The target is a putative macro domain-containing protein from Entamoeba, and the binder is a helical minibinder of 68 residues.

Target sequence: MSKTPQDNEKKRSHTTKQNVQIDELSTWDVKGKNQQVITGYKKNEEMNKKIIVVTGDITKIQADVVVNAANSYLRGGAGVDGAIHSAAGYELYDYLRSHYKHCDTGDFKPSPGFKMPCKEILHGVGPIGENAIQLQRVYVRCLEYVRLKEYKSIAFPCISTGIFGYSNEKACPVVLEVVRDWLEVNPLWDGKIIFCCYNLTDLNIYSKFLPYYFPTTEFEDNESKNISDEVVKEKIKSNNKDLEQVKISCDQDIDKSLRQRININKKMFYYLDIKDYDLTVKEQELAIEEHSTLFKEKYVEERKDIEGLYQAKELI

Starting binder sequence: MTKEEAGRKYYEQQLKSGVDGGLMELLLKKEFPGIDPDKAAELYDEFMRRNPDPENPEEELREFVKSL

A model of the two together, with the target as the first chain:
Amino acid sequence: MSKTPQDNEKKRSHTTKQNVQIDELSTWDVKGKNQQVITGYKKNEEMNKKIIVVTGDITKIQADVVVNAANSYLRGGAGVDGAIHSAAGYELYDYLRSHYKHCDTGDFKPSPGFKMPCKEILHGVGPIGENAIQLQRVYVRCLEYVRLKEYKSIAFPCISTGIFGYSNEKACPVVLEVVRDWLEVNPLWDGKIIFCCYNLTDLNIYSKFLPYYFPTTEFEDNESKNISDEVVKEKIKSNNKDLEQVKISCDQDIDKSLRQRININKKMFYYLDIKDYDLTVKEQELAIEEHSTLFKEKYVEERKDIEGLYQAKELI
Amino acid sequence: MTKEEAGRKYYEQQLKSGVDGGLMELLLKKEFPGIDPDKAAELYDEFMRRNPDPENPEEELREFVKSL
Repeated sequence: MSKTPQDNEKKRSHTTKQNVQIDELSTWDVKGKNQQVITGYKKNEEMNKKIIVVTGDITKIQADVVVNAANSYLRGGAGVDGAIHSAAGYELYDYLRSHYKHCDTGDFKPSPGFKMPCKEILHGVGPIGENAIQLQRVYVRCLEYVRLKEYKSIAFPCISTGIFGYSNEKACPVVLEVVRDWLEVNPLWDGKIIFCCYNLTDLNIYSKFLPYYFPTTEFEDNESKNISDEVVKEKIKSNNKDLEQVKISCDQDIDKSLRQRININKKMFYYLDIKDYDLTVKEQELAIEEHSTLFKEKYVEERKDIEGLYQAKELI
Repeated sequence: MTKEEAGRKYYEQQLKSGVDGGLMELLLKKEFPGIDPDKAAELYDEFMRRNPDPENPEEELREFVKSL
């Protein structure tokens, strides 16, 4: 019987699963290949290379950023929140209590990863109940933080779909829509977005909706107007009723593609609390092309509660 | 006992207890929709101080909120 310290360390190592490296995970351009769905979203192969969907333990993912499904008290809980606190250790609990009083719904607070393999944990607070606007706000704010800090990977759990009562089937299209929108106006961000599903049920839900928002094939317009397209649109419309209040369109003599990007940018402004209602068409075109510069300055000023963002501003 | 030792003991009891801060938030917002979130966090900490090793954490949380 071996009694060396090295044998004891091996036994402890054998009971701990090894961390998952991002380059071991298949991206959506490969995993979603050959799936045909009638959709109004255009195929974007480069964007699909940024999307990963997996099942597993989010605390083992070697990403730059891991998002926690937190409560507004930042005091931990069950589910993903409990798993993250257990994996990160006491230092996370102490950090949150000493740095923050609370976090409002639709927002996040950052922390170090501590004993987790990530660089930072973003403690995102999703809505209680099925509030699509608040759910999308959490995702946009976390993604913008990652962009400003120049991180290359972010892993999301399913947020609000446990005890907070957001149906996974209704939450998934809400999440995928805003992630697609954010990628549309941030094409220069070259990282990976990982959707880490707790179980196969959630994975199957994501696998059902991913081809609609991140198609791997192209459809001709006339043939894409069939019955299945109407069924999917009705389901998404039912899930996204609150989101129609934030959609803004310009009907003037602007190219349709540019109008869509302007509307998406205004949606991002809304989620980031950035006023844009006095901008001219020319200024909006510049904001789209220089999105990171304009947003970064205003967003950093409004997030004075997050010390790391001042340092990111200085890099510009 | 030092402040750090006391805080670490409380943290270990919270993890062991299975008490869910999200359930507490759900319950408090249902009963007190406009509750100050800092006050709500203090009520959660009070529950944990009074109940370091609950037998049925969910039921005891519900009873605590009802008693407010």

The site combines target loops, including N71 to A78, K101, H102, I128, I163 and F164, with a helical surface that carries H85, S86, Y90 and Y93. Binder helix 1 lies along the helical surface, helix 2 sits among the loops, and helix 3 passes the target's Y73, R75 and H102. All structures and binding changes here come from a computer model, not from experiments. Each candidate is compared with the parent sequence, meaning the best design so far.

We begin with M48->L in binder helix 3, which is predicted to destabilize the complex. Neither methionine nor leucine holds a steady contact with the target here, so the contacts do not explain the loss. M48 stays.

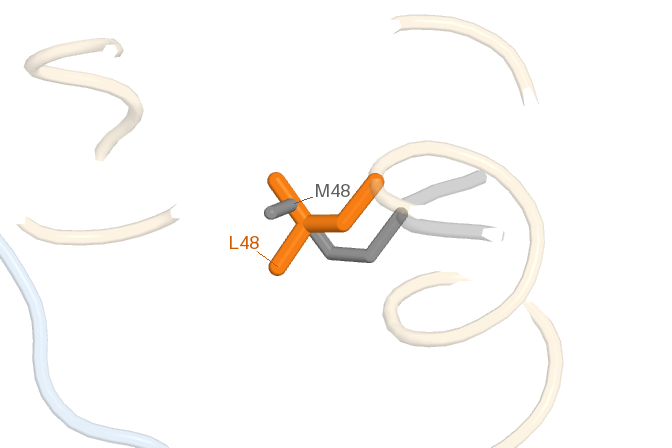
The edit M48->L, with the old side chain in gray and the new in orange; target residues, blue in close-ups, are too distant to appear here. Throughout, dashed lines are the polar contacts of just the one model drawn; the text follows the consensus of the predictions, so the two can differ.

Combining Y11->F and L15->A in helix 1 with L26->A in helix 2 gives a candidate far less likely to bind, by the model. In the parent, binder Y11 hydrogen-bonds to the backbone of target H85 and rests against G89, Y90 and Y93. Binder L15 grazes target S86, and L26 meets target I128. The candidate cannot be placed reliably. Losing a hydroxyl and trimming two leucines could each matter, and none of the edits is kept.

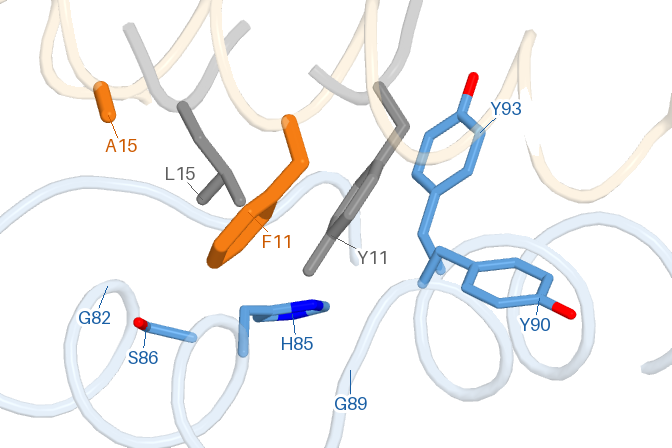
Y11->F and L15->A, with target H85, S86, G89, Y90 and Y93.

The edits G7->F, Y11->T and K29->L are together predicted to destabilize the complex severely. Binder G7 only brushes target Y90, and K29, in helix 2, skims target S72, T105 and I128. No dependable arrangement emerges after the edits. Threonine is probably too short to replace the Y11 ring, though a bulky residue at position 7 could also crowd the interface. The parent stands.

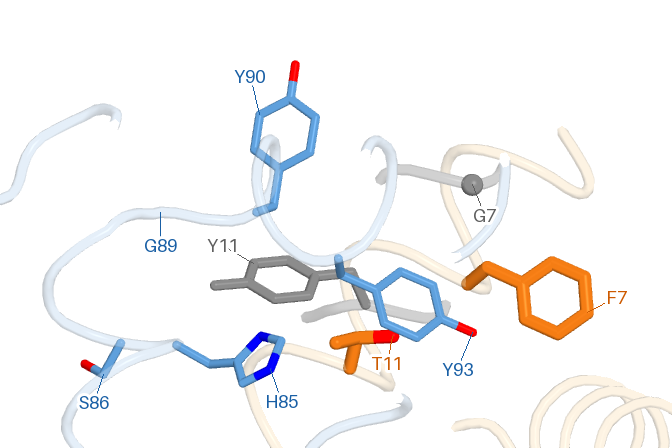
Y11->T and G7->F, near target H85, Y90 and Y93.

With Q14->E in helix 1 and D45->V in helix 3, the model finds binding much less likely. Both original residues engage target R75: Q14 hydrogen-bonds to its backbone, and D45 forms a salt bridge with its side chain. Glutamate lacks the amide hydrogen-bond donor of glutamine, and valine has no charge, so both links may fail. The binder's position becomes uncertain, and the pair is dropped.

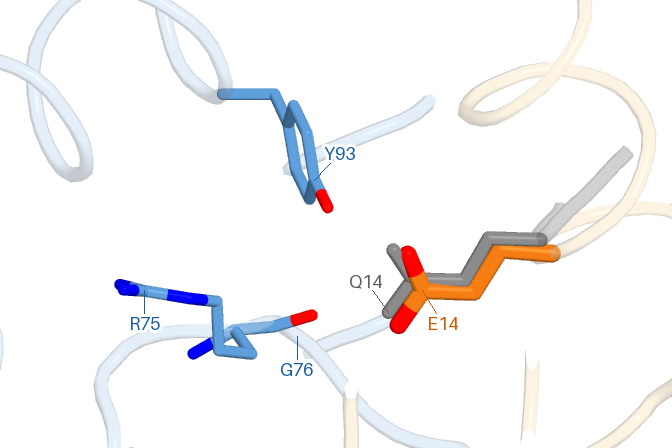
Q14->E, with target R75, G76 and Y93.

Two helix 3 edits, D38->H and D45->Y, are predicted to destabilize the complex strongly. Binder D38 lies against target K101 and hydrogen-bonds to H102, while D45 pairs with target R75. The new contacts cannot be read with confidence, but removing two negative charges beside a basic patch is a plausible cause. Both aspartates remain.

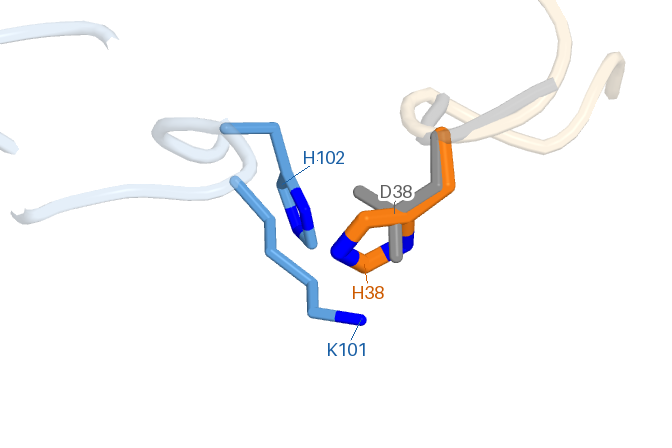
D38->H, laid onto the parent's pose, beside target K101 and H102.

The single edit L28->F in helix 2 makes the candidate less likely to bind, by the model. Either side chain touches target Y73. Elsewhere, however, binder D20 loses contact with target G77, and binder G21 loses its backbone hydrogen bond to target G76. The larger ring may nudge the start of helix 2 away from this glycine-rich loop. Notice that an edit can preserve its own contact while disturbing others. L28 is retained.

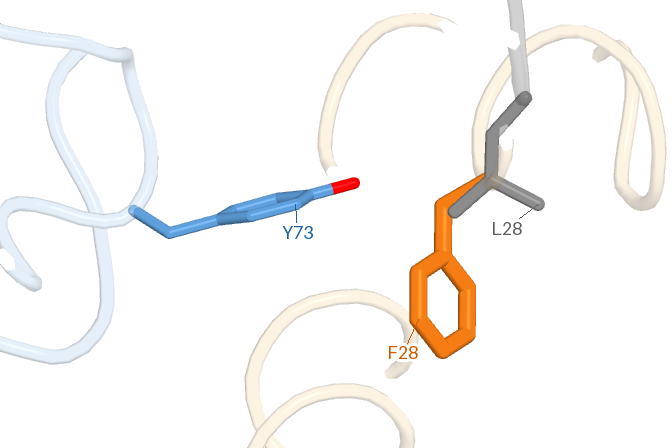
L28->F next to target Y73.

For D20->E, E25->K and A41->K together, the prediction is a greatly destabilized complex, and the candidate is discarded. Binder D20, in the loop before helix 2, nestles against target G77 and A78 and hydrogen-bonds to the A78 backbone. Binder E25 hydrogen-bonds to both the backbone and side chain of target S72 and touches Y73 and I128, while binder A41 also faces Y73. The model offers no trustworthy placement afterward. Long, positive lysines may fit poorly here, especially where glutamate accepted hydrogen bonds.

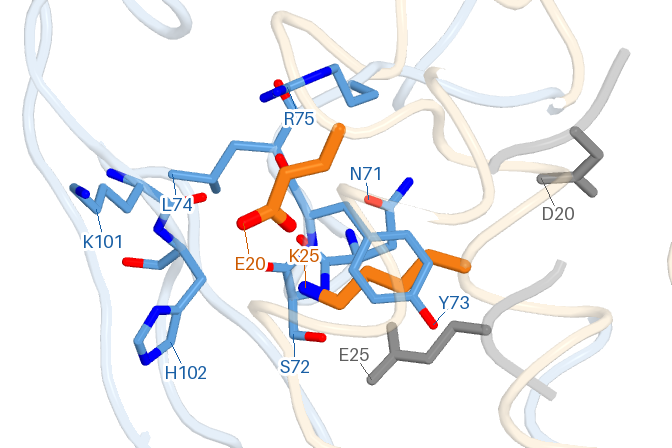
E25->K and D20->E, laid onto the parent's pose, with target N71, S72, Y73 and R75.

Taken alone, D45->R leaves the binder far less likely to bind in the model. The acid that paired with target R75 becomes another arginine, and the binder no longer settles in a clear position. Charge repulsion is a reasonable inference. The candidates carrying valine or tyrosine here also fare badly, although with other edits, which suggests that the salt bridge itself matters. D45 stays.

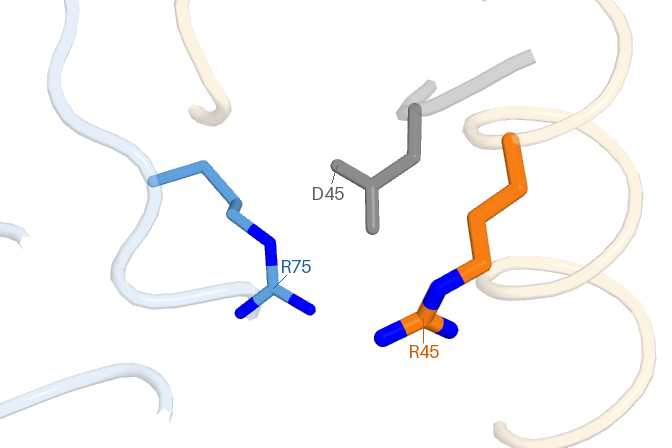
D45->R, laid onto the parent's pose, beside target R75.

The combination of Y11->M, G22->H and E25->Q is predicted to destabilize the complex sharply. It takes the aromatic ring away from target Y90 and Y93 and neutralizes the carboxylate facing target S72. It also puts a ring where binder G22 lightly touches target N71, G76, I163 and F164. Without a reliable modelled complex, these possible causes cannot be separated, and the starting sequence remains the parent.

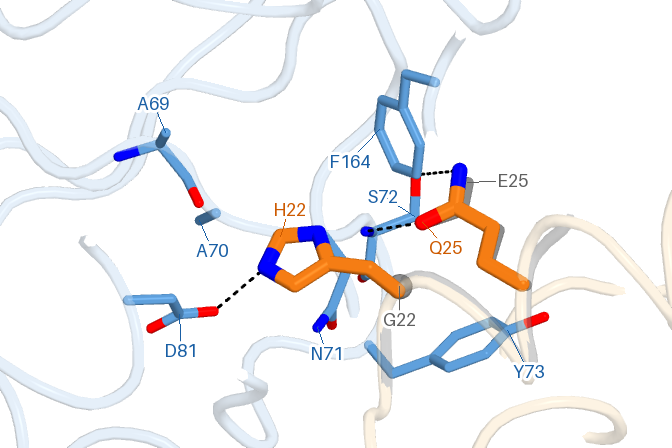
E25->Q and G22->H, with target N71, S72, Y73 and F164.

A candidate with G22->S, M24->F and A41->V is more likely to bind, by the model, and becomes the parent sequence. Where glycine made only glancing contact, binder S22 hydrogen-bonds to target N71 and presses against F164. Binder F24 and V41 meet target Y73 as their predecessors did. Binder L28 leaves that ring, while E4 gains contact with target Y90. A small polar side chain and a closer fit around Y73 may both help, but no edit is isolated.

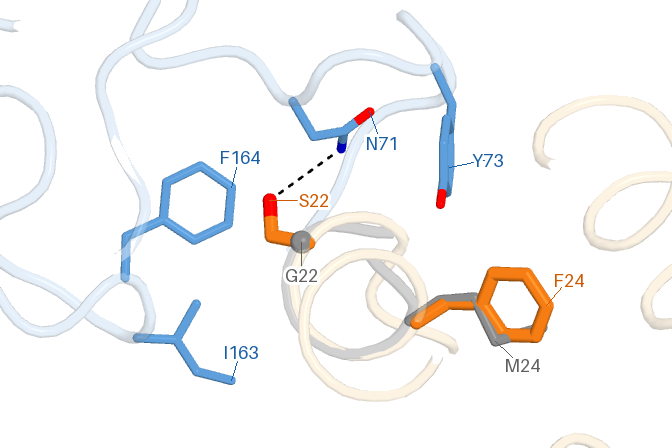
G22->S and M24->F, among target N71, Y73, I163 and F164.

On this background, A6->L and Y11->W in helix 1 are predicted to stabilize the complex, and both are carried forward. Position 6 has no lasting target contact before or after. Binder W11 keeps the packing against target G89, Y90 and Y93 and restores the hydrogen bond to the H85 backbone, which Y11 lacks in the immediate parent. Binder Q14 leaves target Y93 and gains G76, and L15 now meets target S86. Tryptophan, a broad ring with a hydrogen-bond donor, is the likelier contributor, although L6 may act indirectly.

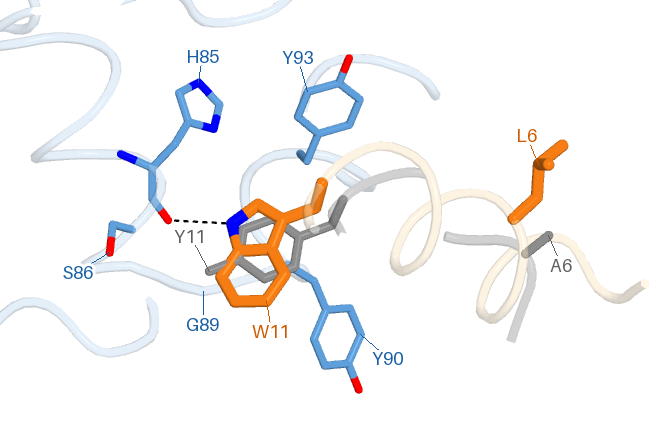
Y11->W and A6->L, with target H85, G89, Y90 and Y93.

Adding G7->D, Y44->F and L61->I makes binding less likely, according to the model. Binder D7 gains a salt bridge with target R97, F44 touches target Y73 as well as R75, and D20 regains target A78. Position 61, in helix 4, stays off the interface. Meanwhile binder E4 and R8 lose their hydrogen bonds to target Y90, and E4 loses its packing there too. These losses may outweigh the gains, so a new salt bridge is no guarantee. The parent is unchanged.

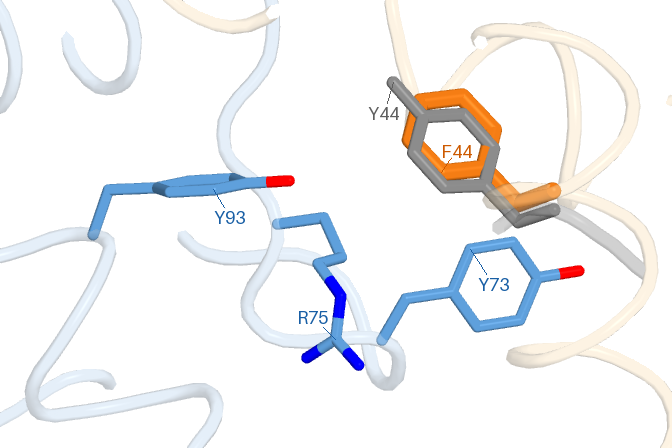
Y44->F, with target Y73, R75 and Y93.

Together, G7->R, Y10->W and E25->S are predicted to destabilize the complex by a wide margin. The binder shifts, and none of the new residues holds a steady target contact. Binder Y10 had rested on target Y93 and R97, and E25 had gripped target S72. Binder W11, Q14 and L15 also lose contacts. Every candidate that replaces E25 fares badly, which suggests an anchor, though it is never edited alone. These edits are set aside.

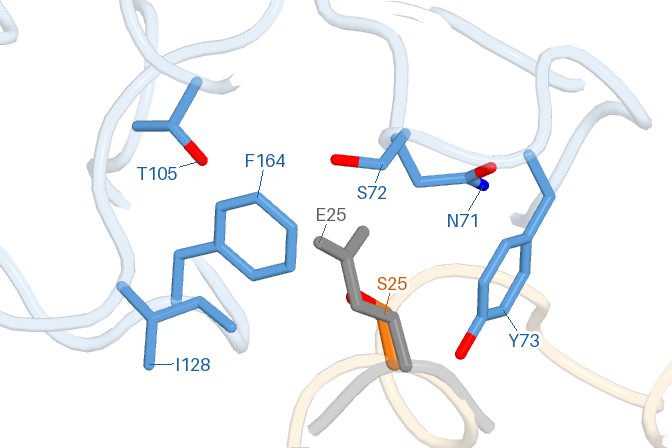
E25->S, with target S72, Y73, T105 and I128.

The edit Q14->M in helix 1 yields a candidate more likely to bind, by the model, and it becomes the parent. Glutamine hydrogen-bonded to the backbone of target R75 and touched G76. Methionine gives up that bond but fits against target G76, H85 and Y93. The gain comes even though binder R8 loses its hydrogen bond to target Y90 and D45 loses a salt bridge to target R97. A flexible nonpolar side chain seems to suit this ring-lined spot better than an amide.

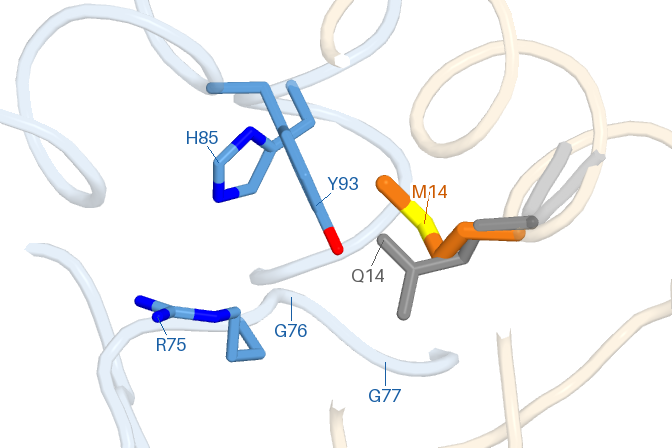
Q14->M, with target R75, G76, H85 and Y93.

Pairing W11->F with L15->S is predicted to destabilize the complex. Binder F11 still contacts target Y90 and Y93, along with H85 and S86, but cannot donate a hydrogen bond to the H85 backbone. Serine at position 15 loses leucine's contact with target S86. Either loss could be responsible, and W11 and L15 are kept.

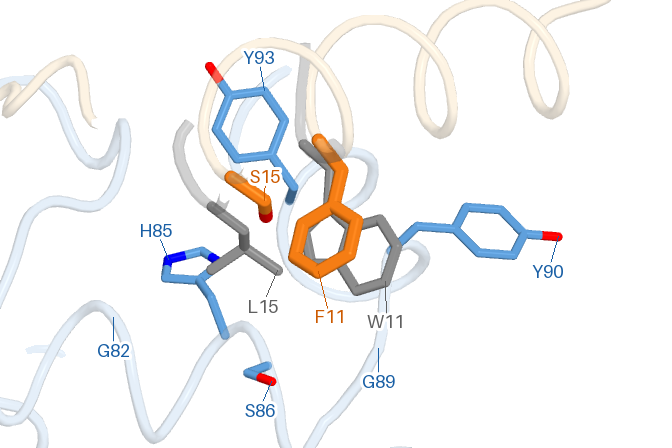
W11->F and L15->S, with target H85, S86, Y90 and Y93.

With E4->A and P37->E, the candidate is about as likely to bind as its parent, by the model. Binder A4 gives up the hydrogen bond and packing with target Y90 and merely grazes D94, while E37 in helix 3 touches target H102 as proline did. These positions appear tolerant, unless opposing effects cancel. Neither edit is adopted.

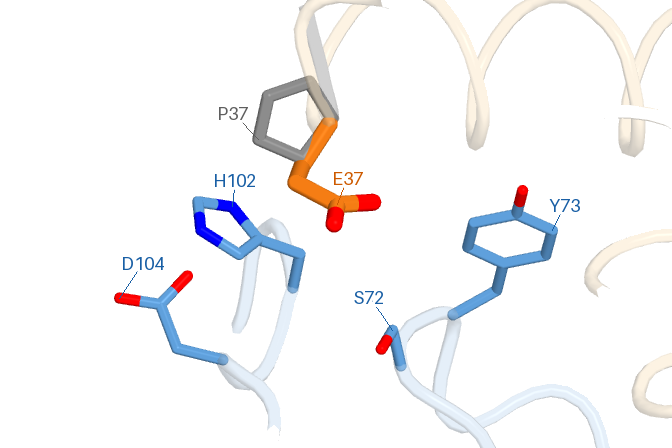
P37->E, with target S72, Y73, H102 and D104.

The best design overall carries A6->L, Y11->W, Q14->M, G22->S, M24->F and A41->V. By the model, it is far more likely to bind than the starting design, and its interface is predicted with confidence.

Final binder sequence: MTKEELGRKYWEQMLKSGVDGSLFELLLKKEFPGIDPDKAVELYDEFMRRNPDPENPEEELREFVKSL

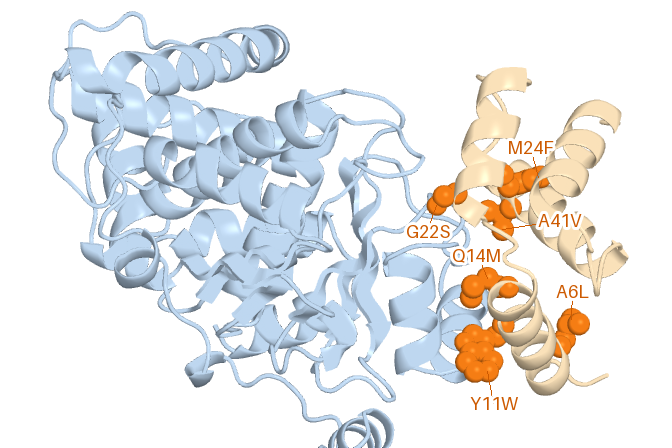
The whole final complex, with the target in pale blue, the binder in pale orange and the side chains that differ from the start as orange spheres.

What, then, does this target want? Along binder helix 1, the predictions favor a large aromatic hydrogen-bond donor at position 11, reaching the backbone of target H85 while covering Y90 and Y93. Beside it they favor methionine at 14 and retain leucine at 15. In helix 2, they favor a small polar residue at 22 for target N71, glutamate at 25 for target S72, and a G21 backbone close to target G76. Nonpolar side chains at binder 24 and 41 flank target Y73, and aspartate at 45 pairs with target R75. Of these side-chain preferences, those at 14 and 45 rest on single edits, while the others are inferred from combinations.

The predictions argue against a positive charge at binder 45, phenylalanine at 28 and leucine at 48. Less directly, they discourage removing the ring or donor at 11, replacing E25, and stripping the acidic residues from the face of helix 3 that meets the target.